The target is 30S ribosomal protein S23 from the Bacteroidota/Chlorobiota group, or possibly one domain of it. The site is an almost entirely helical surface with a mix of aromatic, small and charged side chains.

Target sequence: MFILKQKIGAFSKDYSLKDQIRRAAVSVLLNISEGFCRKTHKEFKQFLFFAHGSLGEIQSALYVALDQEYISQKIFKEIYEKCEEDSKKISGLIKSL

The binder is an antibody Fv, with residues numbered sequentially along each chain. Its residues are labelled heavy or light here, and unlabelled ones belong to the target. All structures and binding effects are computed, and none has been measured.

Starting design: VH: QVQLVQSGAEVKKPGSSVKVSCKASGGSISKYPVSWVRQAPGQGLEWMGWIVPEYDVTNYAQKFQGRVIITADESSNTAYMELNSLKSEDTAVYYCAKEKERPGPHYYGSLKLDFAIWGQGTMVTVSS VL: DIVLTQTPLSLPVSLGDQASISCRSSQSIVNVYGKTLLHWYLQKPGQSPKLLIYKVSNRASGVPDRFSGSGSGTDFTLKISRVEAEDLGVYFCSQVGQRPIVTFGAGTKLELK

Here is the predicted structure of the unmutated complex.
């Protein structure tokens, strides 16, 4: 999460897109935290699944940011690949439950 | 393109259960939700729930919580909806429906549920 | 729960008329990502529903440009610029909530005078 916060700060003038990415990043953290508080594997899986979706929302918004030239290809690739890594970890955890 | 074919019409007695199948062709059901929507005669559409088969993640409408069980079998590419403790007001056409698969990042938890693909519907009649 | 109210419930028209159908939500349906997942469907007699408009204003594949969607916040509109016979049937709006859950409006029947 803190990595997304650092990279998103480069969007200083597009408040709508920046806000969308920030909300998606916060949603990842909230869903993972909520999942850890649940008593059943079924509930935990649901919150992990929502966190997985929030990572996808970040990745989709990154394409818009790249197309608008708000971020460099280097920054785009760095954040996008981190989202991919986290998504794979969450997917593996869901399947193990 | 993905097509959904549902099982045939059923006549049931009150208190019994029904299980409707929804077989997909032209694409896998595994990564994207399969939703179930019903429509009583002359009435509107009512969403019942969805499943994402790969993860066995389900979500049910509050009205059906405790009576509906949505499952899937990835090996047969088929989703199922089971409704228990049937009443006459459960008489309806039951549809399965899906959103289109989209290229790009992992959308499994960021669902849009714009149902572009529908089964043909299954009439379930509950009568004494 | 969010309630979608469609008006009118019945809309008699002549072919070639402009038609306008309203869908109002009981509260804002903008999600946590800033997106509005409001969709429109047409159901012709004896058929499954068909997606017309997704995310307020985007036409689904194969949908003619005489169909348009608009709106924001709680008020949404589907317009048909020139009604054709194939457009007759029942129109439903839907919204997708946070968990996600789906709610449909009660429907608007577009029928000949």
């Amino acid at each position: 999460m803190f990595i997304l916060k650092q990279k998103i700060g480069a969007f200083s003038k597009d408040y709508s897109l920046k806000d969308q990415i920030r909300r998606a990043a916060v949603s990842v953290l909230l869903n993972i935290s909520e999942g850890f508080c649940r008593k059943t594997h079924k509930e935990f899986k649901q919150f992990l699944f929502f966190a997985h979706g929030s990572l996808g929302e970040i990745q989709s918004a990154l394409y818009v940011a790249l197309d608008q030239e708000y971020i460099s290809q280097k920054i785009f690739k760095e954040i996008y690949e981190k989202c991919e890594e986290d998504s794979k970890k969450i997917s593996g955890l869901i399947k193990s439950l | 393109q993905v097509q959904l074919v549902q099982s045939g019409a059923e006549v049931k007695k009150p208190g019994s259960s029904v299980k409707v199948s929804c077989k997909a062709s032209g694409g896998s059901i595994s990564k994207y939700p399969v939703s179930w929507v019903r429509q009583a005669p002359g009435q509107g559409l009512e969403w019942m729930g969805w499943i994402v088969p790969e993860y066995d993640v389900t979500n049910y409408a509050q009205k059906f919580q405790g009576r509906v069980i949505i499952t899937a079998d990835e090996s047969s590419n088929t989703a199922y909806m089971e409704l228990n403790s049937l009443k006459s007001e459960d008489t309806a056409v039951y549809y399965c429906a899906k959103e289109k698969e989209r290229p790009g990042p992992h959308y499994y938890g960021s669902l849009k549920l714009d149902f572009a693909i529908w089964g043909q519907g299954t009439m379930v009649t509950v009568s004494s | 729960d969010i309630v979608l109210t469609q008006t009118p419930l019945s809309l008699p028209v002549s072919l070639g008329d402009q038609a306008s159908i309203s869908c109002r939500s009981s509260q804002s349906i903008v999600n946590v990502y800033g997106k509005t997942l409001l969709h429109w469907y047409l159901q012709k007699p004896g058929q499954s529903p068909k997606l017309l408009i997704y995310k307020v204003s985007n036409r689904a594949s194969g949908v003619p440009d005489r169909f348009s969607g608009s709106g924001s916040g709680t008020d949404f509109t589907l317009k048909i610029s020139r009604v054709e016979a194939e457009d007759l049937g029942v129109y439903f709006c839907s919204q997708v909530g946070q968990r996600p859950i789906v709610t449909f409006g009660a429907g608007t029947k577009l029928e000949l005078k």

Round 1 changes heavy Tyr108 to Gln and heavy Gly109 to Ser, both in CDR-H3. The tyrosine rests on Phe49 and His52, while the glycine grazes Phe49, Phe50 and Gly53. The pair is predicted to be neutral, so the start remains the working design. The glutamine only brushes Phe49, but the serine packs against His52 and hydrogen bonds to it, perhaps offsetting the lost ring.

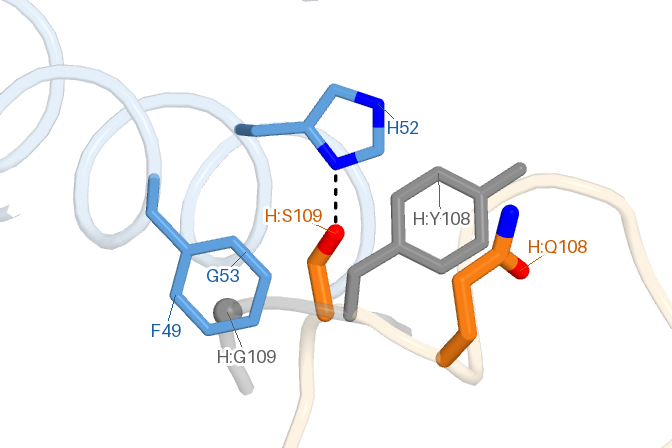
Heavy Tyr108 to Gln and Gly109 to Ser near Phe49, His52 and Gly53, with old side chains gray, new ones orange and target residues blue. In every panel, a dashed line is a polar contact in that particular model; some don't hold up in repeat predictions, and the text doesn't count them.

Round 2 turns to CDR-H2, with heavy Tyr55 to Gly and heavy Asp56 to Leu. The tyrosine lies against Phe49, Ser91, Ile94 and Lys95 and hydrogen bonds to Ser91; the aspartate just reaches Lys45. Predicted binding is much weaker, and the complex cannot be modelled with confidence. Losing such a well-connected ring is the likely cause, though the leucine may contribute.

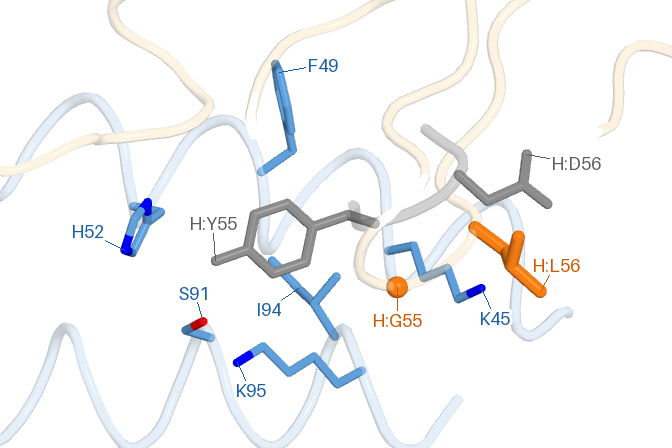
Heavy Tyr55 to Gly and Asp56 to Leu beside Lys45, Phe49, Ser91, Ile94 and Lys95.

Round 3 changes only heavy Tyr55 to Met, at that same patch. The variant is predicted to bind worse. Methionine keeps Ile94 and Lys95 but loses Phe49 and Ser91, and some packing elsewhere on the heavy chain slips. A flexible hydrophobic chain apparently does only part of the job of a ring tipped with a hydroxyl.

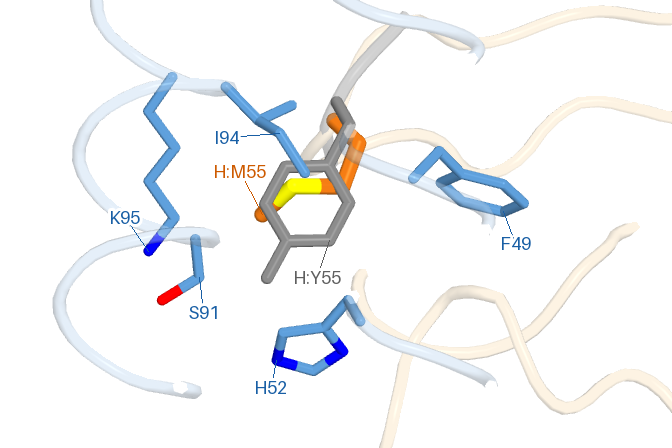
Heavy Tyr55 to Met among Phe49, Ser91, Ile94 and Lys95.

In round 4, heavy Asp56 to Glu lengthens the acid that skims Lys45. This is predicted to be deleterious. The glutamate gets no better hold on the lysine, and heavy Pro105 loses contact with Gln59. The contacts offer no clear explanation.

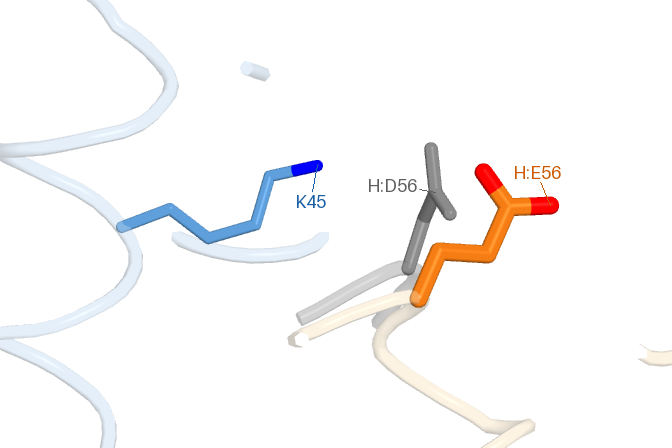
Heavy Asp56 to Glu next to Lys45.

Round 5 tries heavy Tyr55 to Asn, putting a small amide where the ring spans Phe49 to Lys95. The result is expected to be a far weaker binder, with no reliable pose. Asparagine can hydrogen bond, but it is probably too short and polar to cover this patch.

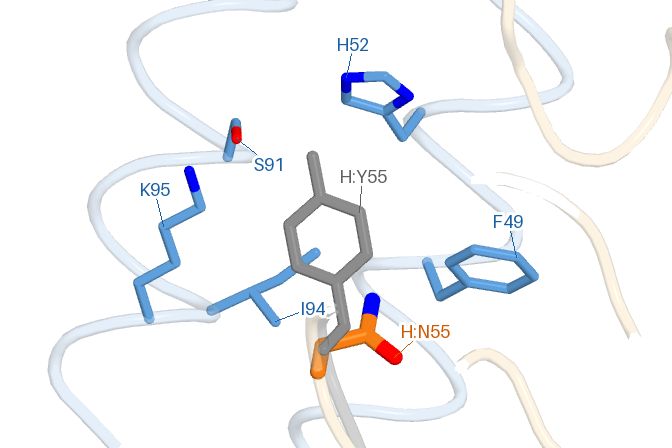
Heavy Tyr55 to Asn, overlaid on the earlier pose, with Phe49, Ser91, Ile94 and Lys95.

Round 6 combines heavy Tyr108 to Trp with light Tyr33 to Asn. The first tyrosine touches Phe49 and His52. The second, in CDR-L1, packs against Ala24, Ser54 and Glu57 and hydrogen bonds to Ser54. Predicted binding is much weaker, and the binder's placement is uncertain. Crowding by tryptophan, lost hydrophobic contact at light 33, or both could be responsible.

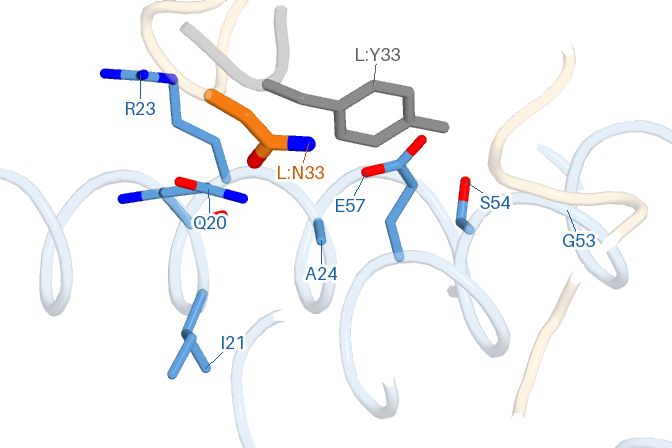
Light Tyr33 to Asn, overlaid on the earlier pose, near Ala24, Ser54 and Glu57.

Round 7 makes heavy Glu54 to Trp and heavy Tyr55 to Gln. The glutamate forms a salt bridge with Lys95, which the tyrosine also touches. The pair is predicted to be strongly deleterious and yields no trustworthy pose. Removing a charge pair and the ring together probably leaves this end of the site with little to hold.

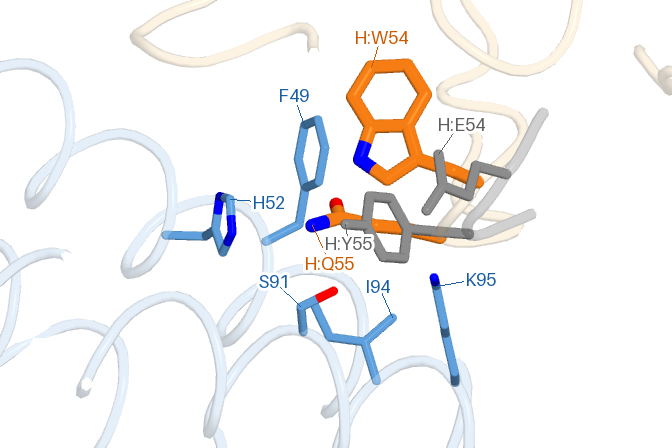
Heavy Glu54 to Trp and Tyr55 to Gln, overlaid on the earlier pose, by Phe49, Ser91, Ile94 and Lys95.

Round 8 enlarges a residue that sits against Phe49, with heavy Val52 to Trp. This variant is predicted to bind far worse, again without a dependable pose. Several heavy-chain side chains already surround Phe49, so there is probably no room for an indole.

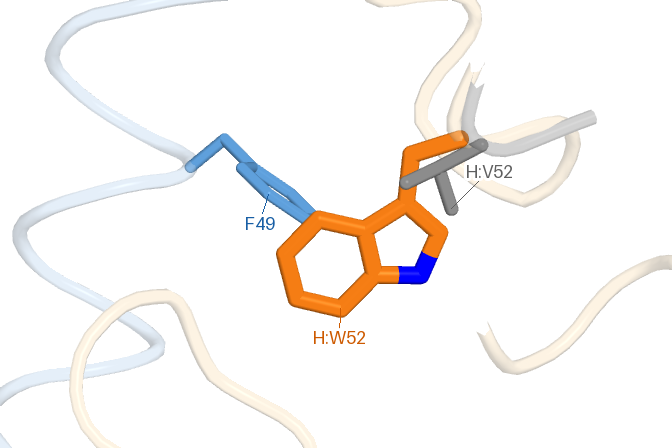
Heavy Val52 to Trp, overlaid on the earlier pose, beside Phe49.

Round 9 changes light Pro100 to Tyr in CDR-L3, where the proline scarcely reaches Phe50. Predicted binding is stronger, and this becomes the working design. The tyrosine packs against Phe50, plausibly covering aromatic surface that was underused. Light Arg99 also gains Phe47 and heavy His106 gains Tyr63, while heavy Pro105 lets go of Gln59.

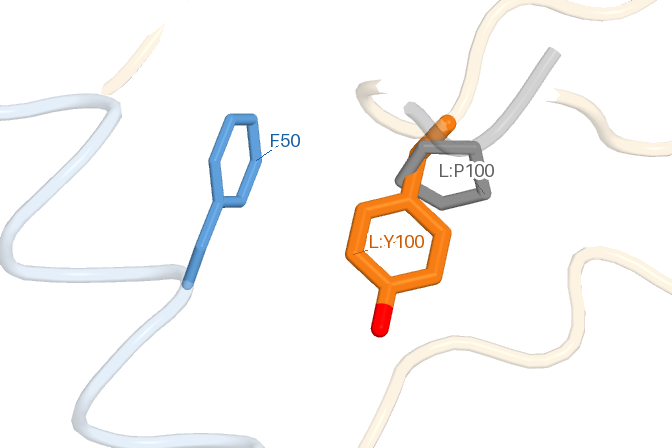
Light Pro100 to Tyr beside Phe50.

Round 10 pairs heavy His106 to Phe with light Val32 to Ala. The histidine now packs against Ser60 and Tyr63 and hydrogen bonds to Ser60; the valine brushes Arg23 and Ser27. The variant is expected to be a much weaker binder. Phenylalanine finds no lasting contact, alanine only grazes Arg23, and heavy Ser110 loses its hydrogen bond to Glu57. The lost polar contacts may matter, but neither substitution is tested alone.

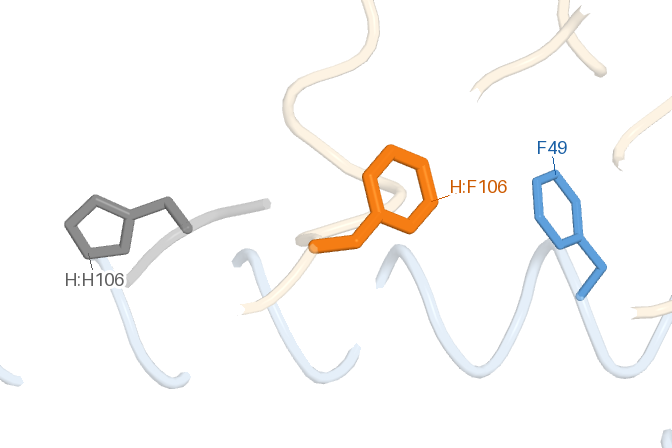
Heavy His106 to Phe, with the old binder overlaid on the new pose and Phe49 drawn.

Round 11 brings heavy Glu54 to Arg, at the salt bridge with Lys95, and heavy Gly109 to Met, where the backbone skirts Gly53 and Gly56. Together they are predicted to be highly deleterious. Arginine places a positive charge beside Lys95, likely turning attraction into repulsion. Methionine hardly contacts Gly56, and heavy His106 comes away from Ser60.

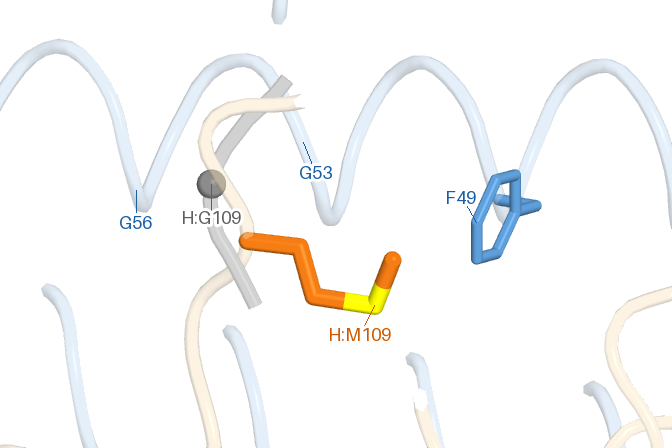
Heavy Gly109 to Met near Phe49, Gly53 and Gly56.

In round 12, the substitutions are heavy Pro105 to Met and heavy Leu111 to Phe. The proline leans on Tyr63 and the leucine on Phe49. Predicted binding is weaker. Phenylalanine keeps the Phe49 contact, but methionine leaves Tyr63 and only skims Ser60, which heavy His106 releases. Without the rigid proline, the loop may be less well positioned.

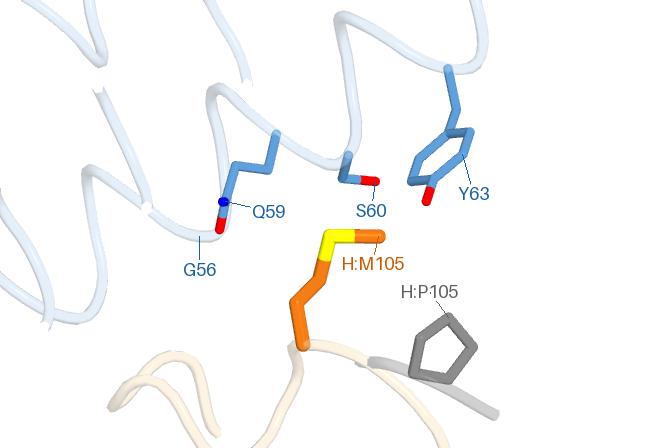
Heavy Pro105 to Met, with the old binder overlaid on the new pose, near Gln59, Ser60 and Tyr63.

Round 13 tests heavy His106 to Pro alone, replacing the residue that holds Ser60 and Tyr63. It is predicted to bind much worse. Proline makes only a glancing contact with His52, so in this setting it seems to give up the histidine's hydrogen bond and packing for almost nothing.

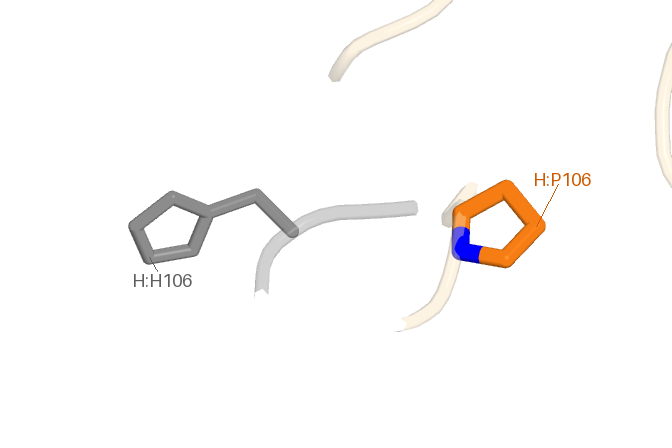
Heavy His106 to Pro, with the old binder overlaid on the new pose and no target residue near enough to draw.

Round 14 changes light Tyr33 to Leu and light Gly34 to Asn. The tyrosine contacts Ala24, Ser54 and Glu57, and the glycine lies just within reach of Arg23. The pair is predicted to be beneficial, and both join the working design. Leucine keeps only Ala24, asparagine packs against Arg23, and heavy Trp50 gains Phe50. Heavy His106 loses its Ser60 hydrogen bond and its Tyr63 contact, suggesting that the binder settles a little differently. Either substitution could account for the gain.

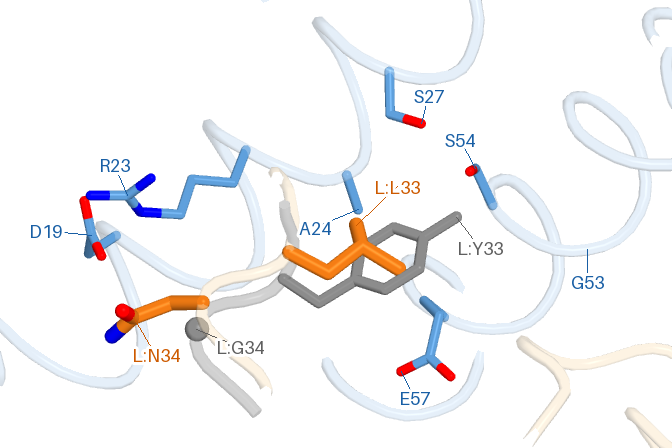
Light Tyr33 to Leu and Gly34 to Asn near Arg23, Ala24, Ser54 and Glu57.

Round 15 combines heavy Pro105 to Asp with light Asn34 to Arg. The proline now just grazes Tyr63 and Tyr80, and the asparagine rests on Arg23. A far weaker binder is expected. Neither new residue keeps a stable contact, and hydrogen bonds from heavy Ser110 to Glu57 and light Arg99 to Gln46 disappear, although CDR-H2 gains contacts with Lys45. Repulsion from Arg23 and a looser CDR-H3 are both plausible causes.

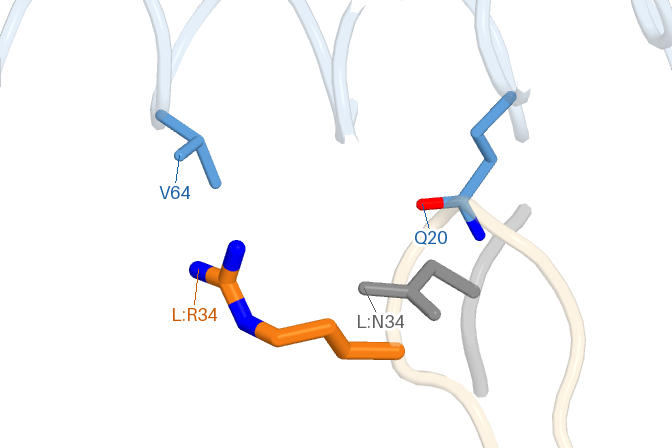
Light Asn34 to Arg, with the old binder overlaid on the new pose, near Gln20 and Val64.

Round 16 makes heavy His106 to Pro together with light Val32 to Leu. By now the histidine has no consistent target contact, while the valine brushes Arg23 and Ser27. This variant is predicted to bind better and becomes the working design. Proline packs against Gly56 and Gln59, and heavy Tyr108 gains both residues plus a hydrogen bond to Gln59. The leucine only grazes Arg23, though it may help indirectly. Unlike in round 13, the histidine has little to lose, which may be why proline now fits.

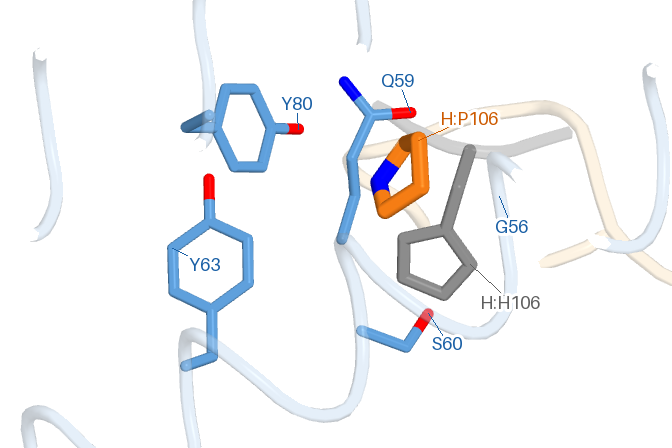
Heavy His106 to Pro near Gly56, Gln59, Ser60 and Tyr63.

Round 17 tries heavy Tyr108 to Phe and light Asn34 to Val. The tyrosine packs against His52, Gly56, Gln59 and Ser87 and hydrogen bonds to Gln59; the asparagine touches Arg23. Predicted binding is much weaker. Phenylalanine merely skims Gly56 and Gln59 and valine loses Arg23, though light Leu32 gains Ser27. The hydroxyl may help seat the ring in this arrangement, but the two losses cannot be separated.

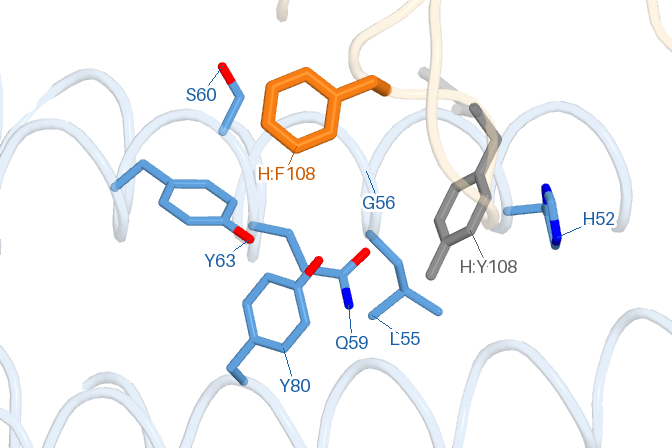
Heavy Tyr108 to Phe near His52, Gly56 and Gln59.

The best design overall comes from round 16 and is predicted to bind far better than the start, with a confidently modelled interface. It carries heavy His106 to Pro and light Val32 to Leu, Tyr33 to Leu, Gly34 to Asn and Pro100 to Tyr.

Final design: VH: QVQLVQSGAEVKKPGSSVKVSCKASGGSISKYPVSWVRQAPGQGLEWMGWIVPEYDVTNYAQKFQGRVIITADESSNTAYMELNSLKSEDTAVYYCAKEKERPGPPYYGSLKLDFAIWGQGTMVTVSS VL: DIVLTQTPLSLPVSLGDQASISCRSSQSIVNLLNKTLLHWYLQKPGQSPKLLIYKVSNRASGVPDRFSGSGSGTDFTLKISRVEAEDLGVYFCSQVGQRYIVTFGAGTKLELK

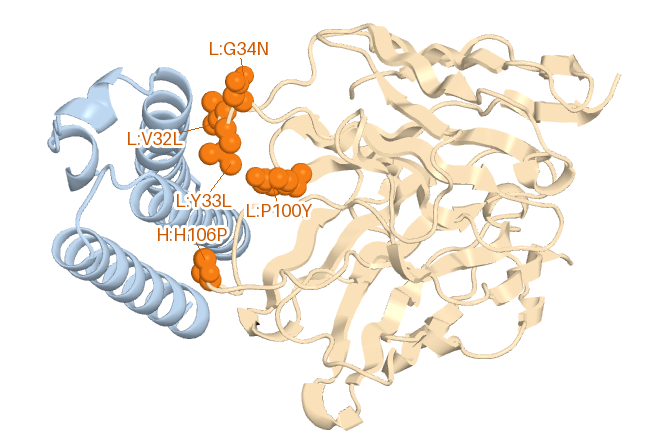
The final complex, with the target pale blue, the binder pale orange and side chains that differ from the start as orange spheres.

The predictions favor a binder that covers both Phe49 and Phe50 with hydrophobic side chains of the right size. Heavy Val52, Val57 and Leu111 surround Phe49, while heavy Trp50 and light Tyr100 meet Phe50. That tyrosine is the only gain traced to a single substitution. Heavy 55 favors tyrosine over every alternative tried, with its ring reaching from Phe49 to Lys95 and a hydrogen bond to Ser91.

Around this core, the modelled interface matches charges: heavy Glu54 with Lys95, heavy Asp56 with Lys45, light Arg99 with Glu43, and heavy Arg102 and light Lys35 with Glu57, which also hydrogen bonds to heavy Ser110. Heavy Pro106 and Tyr108 suit the surface at Gly56 and Gln59, though the proline is favored only alongside the CDR-L1 changes. There, the favored pairing is leucine at light 33 against Ala24 and a neutral asparagine at light 34 against Arg23.

The predictions argue against tryptophan at heavy 52, small or polar replacements at heavy 55 and a longer acid at heavy 56. Less firmly, since these changes came in pairs, they also argue against replacing heavy Pro105 or placing positive charges beside Lys95 or Arg23.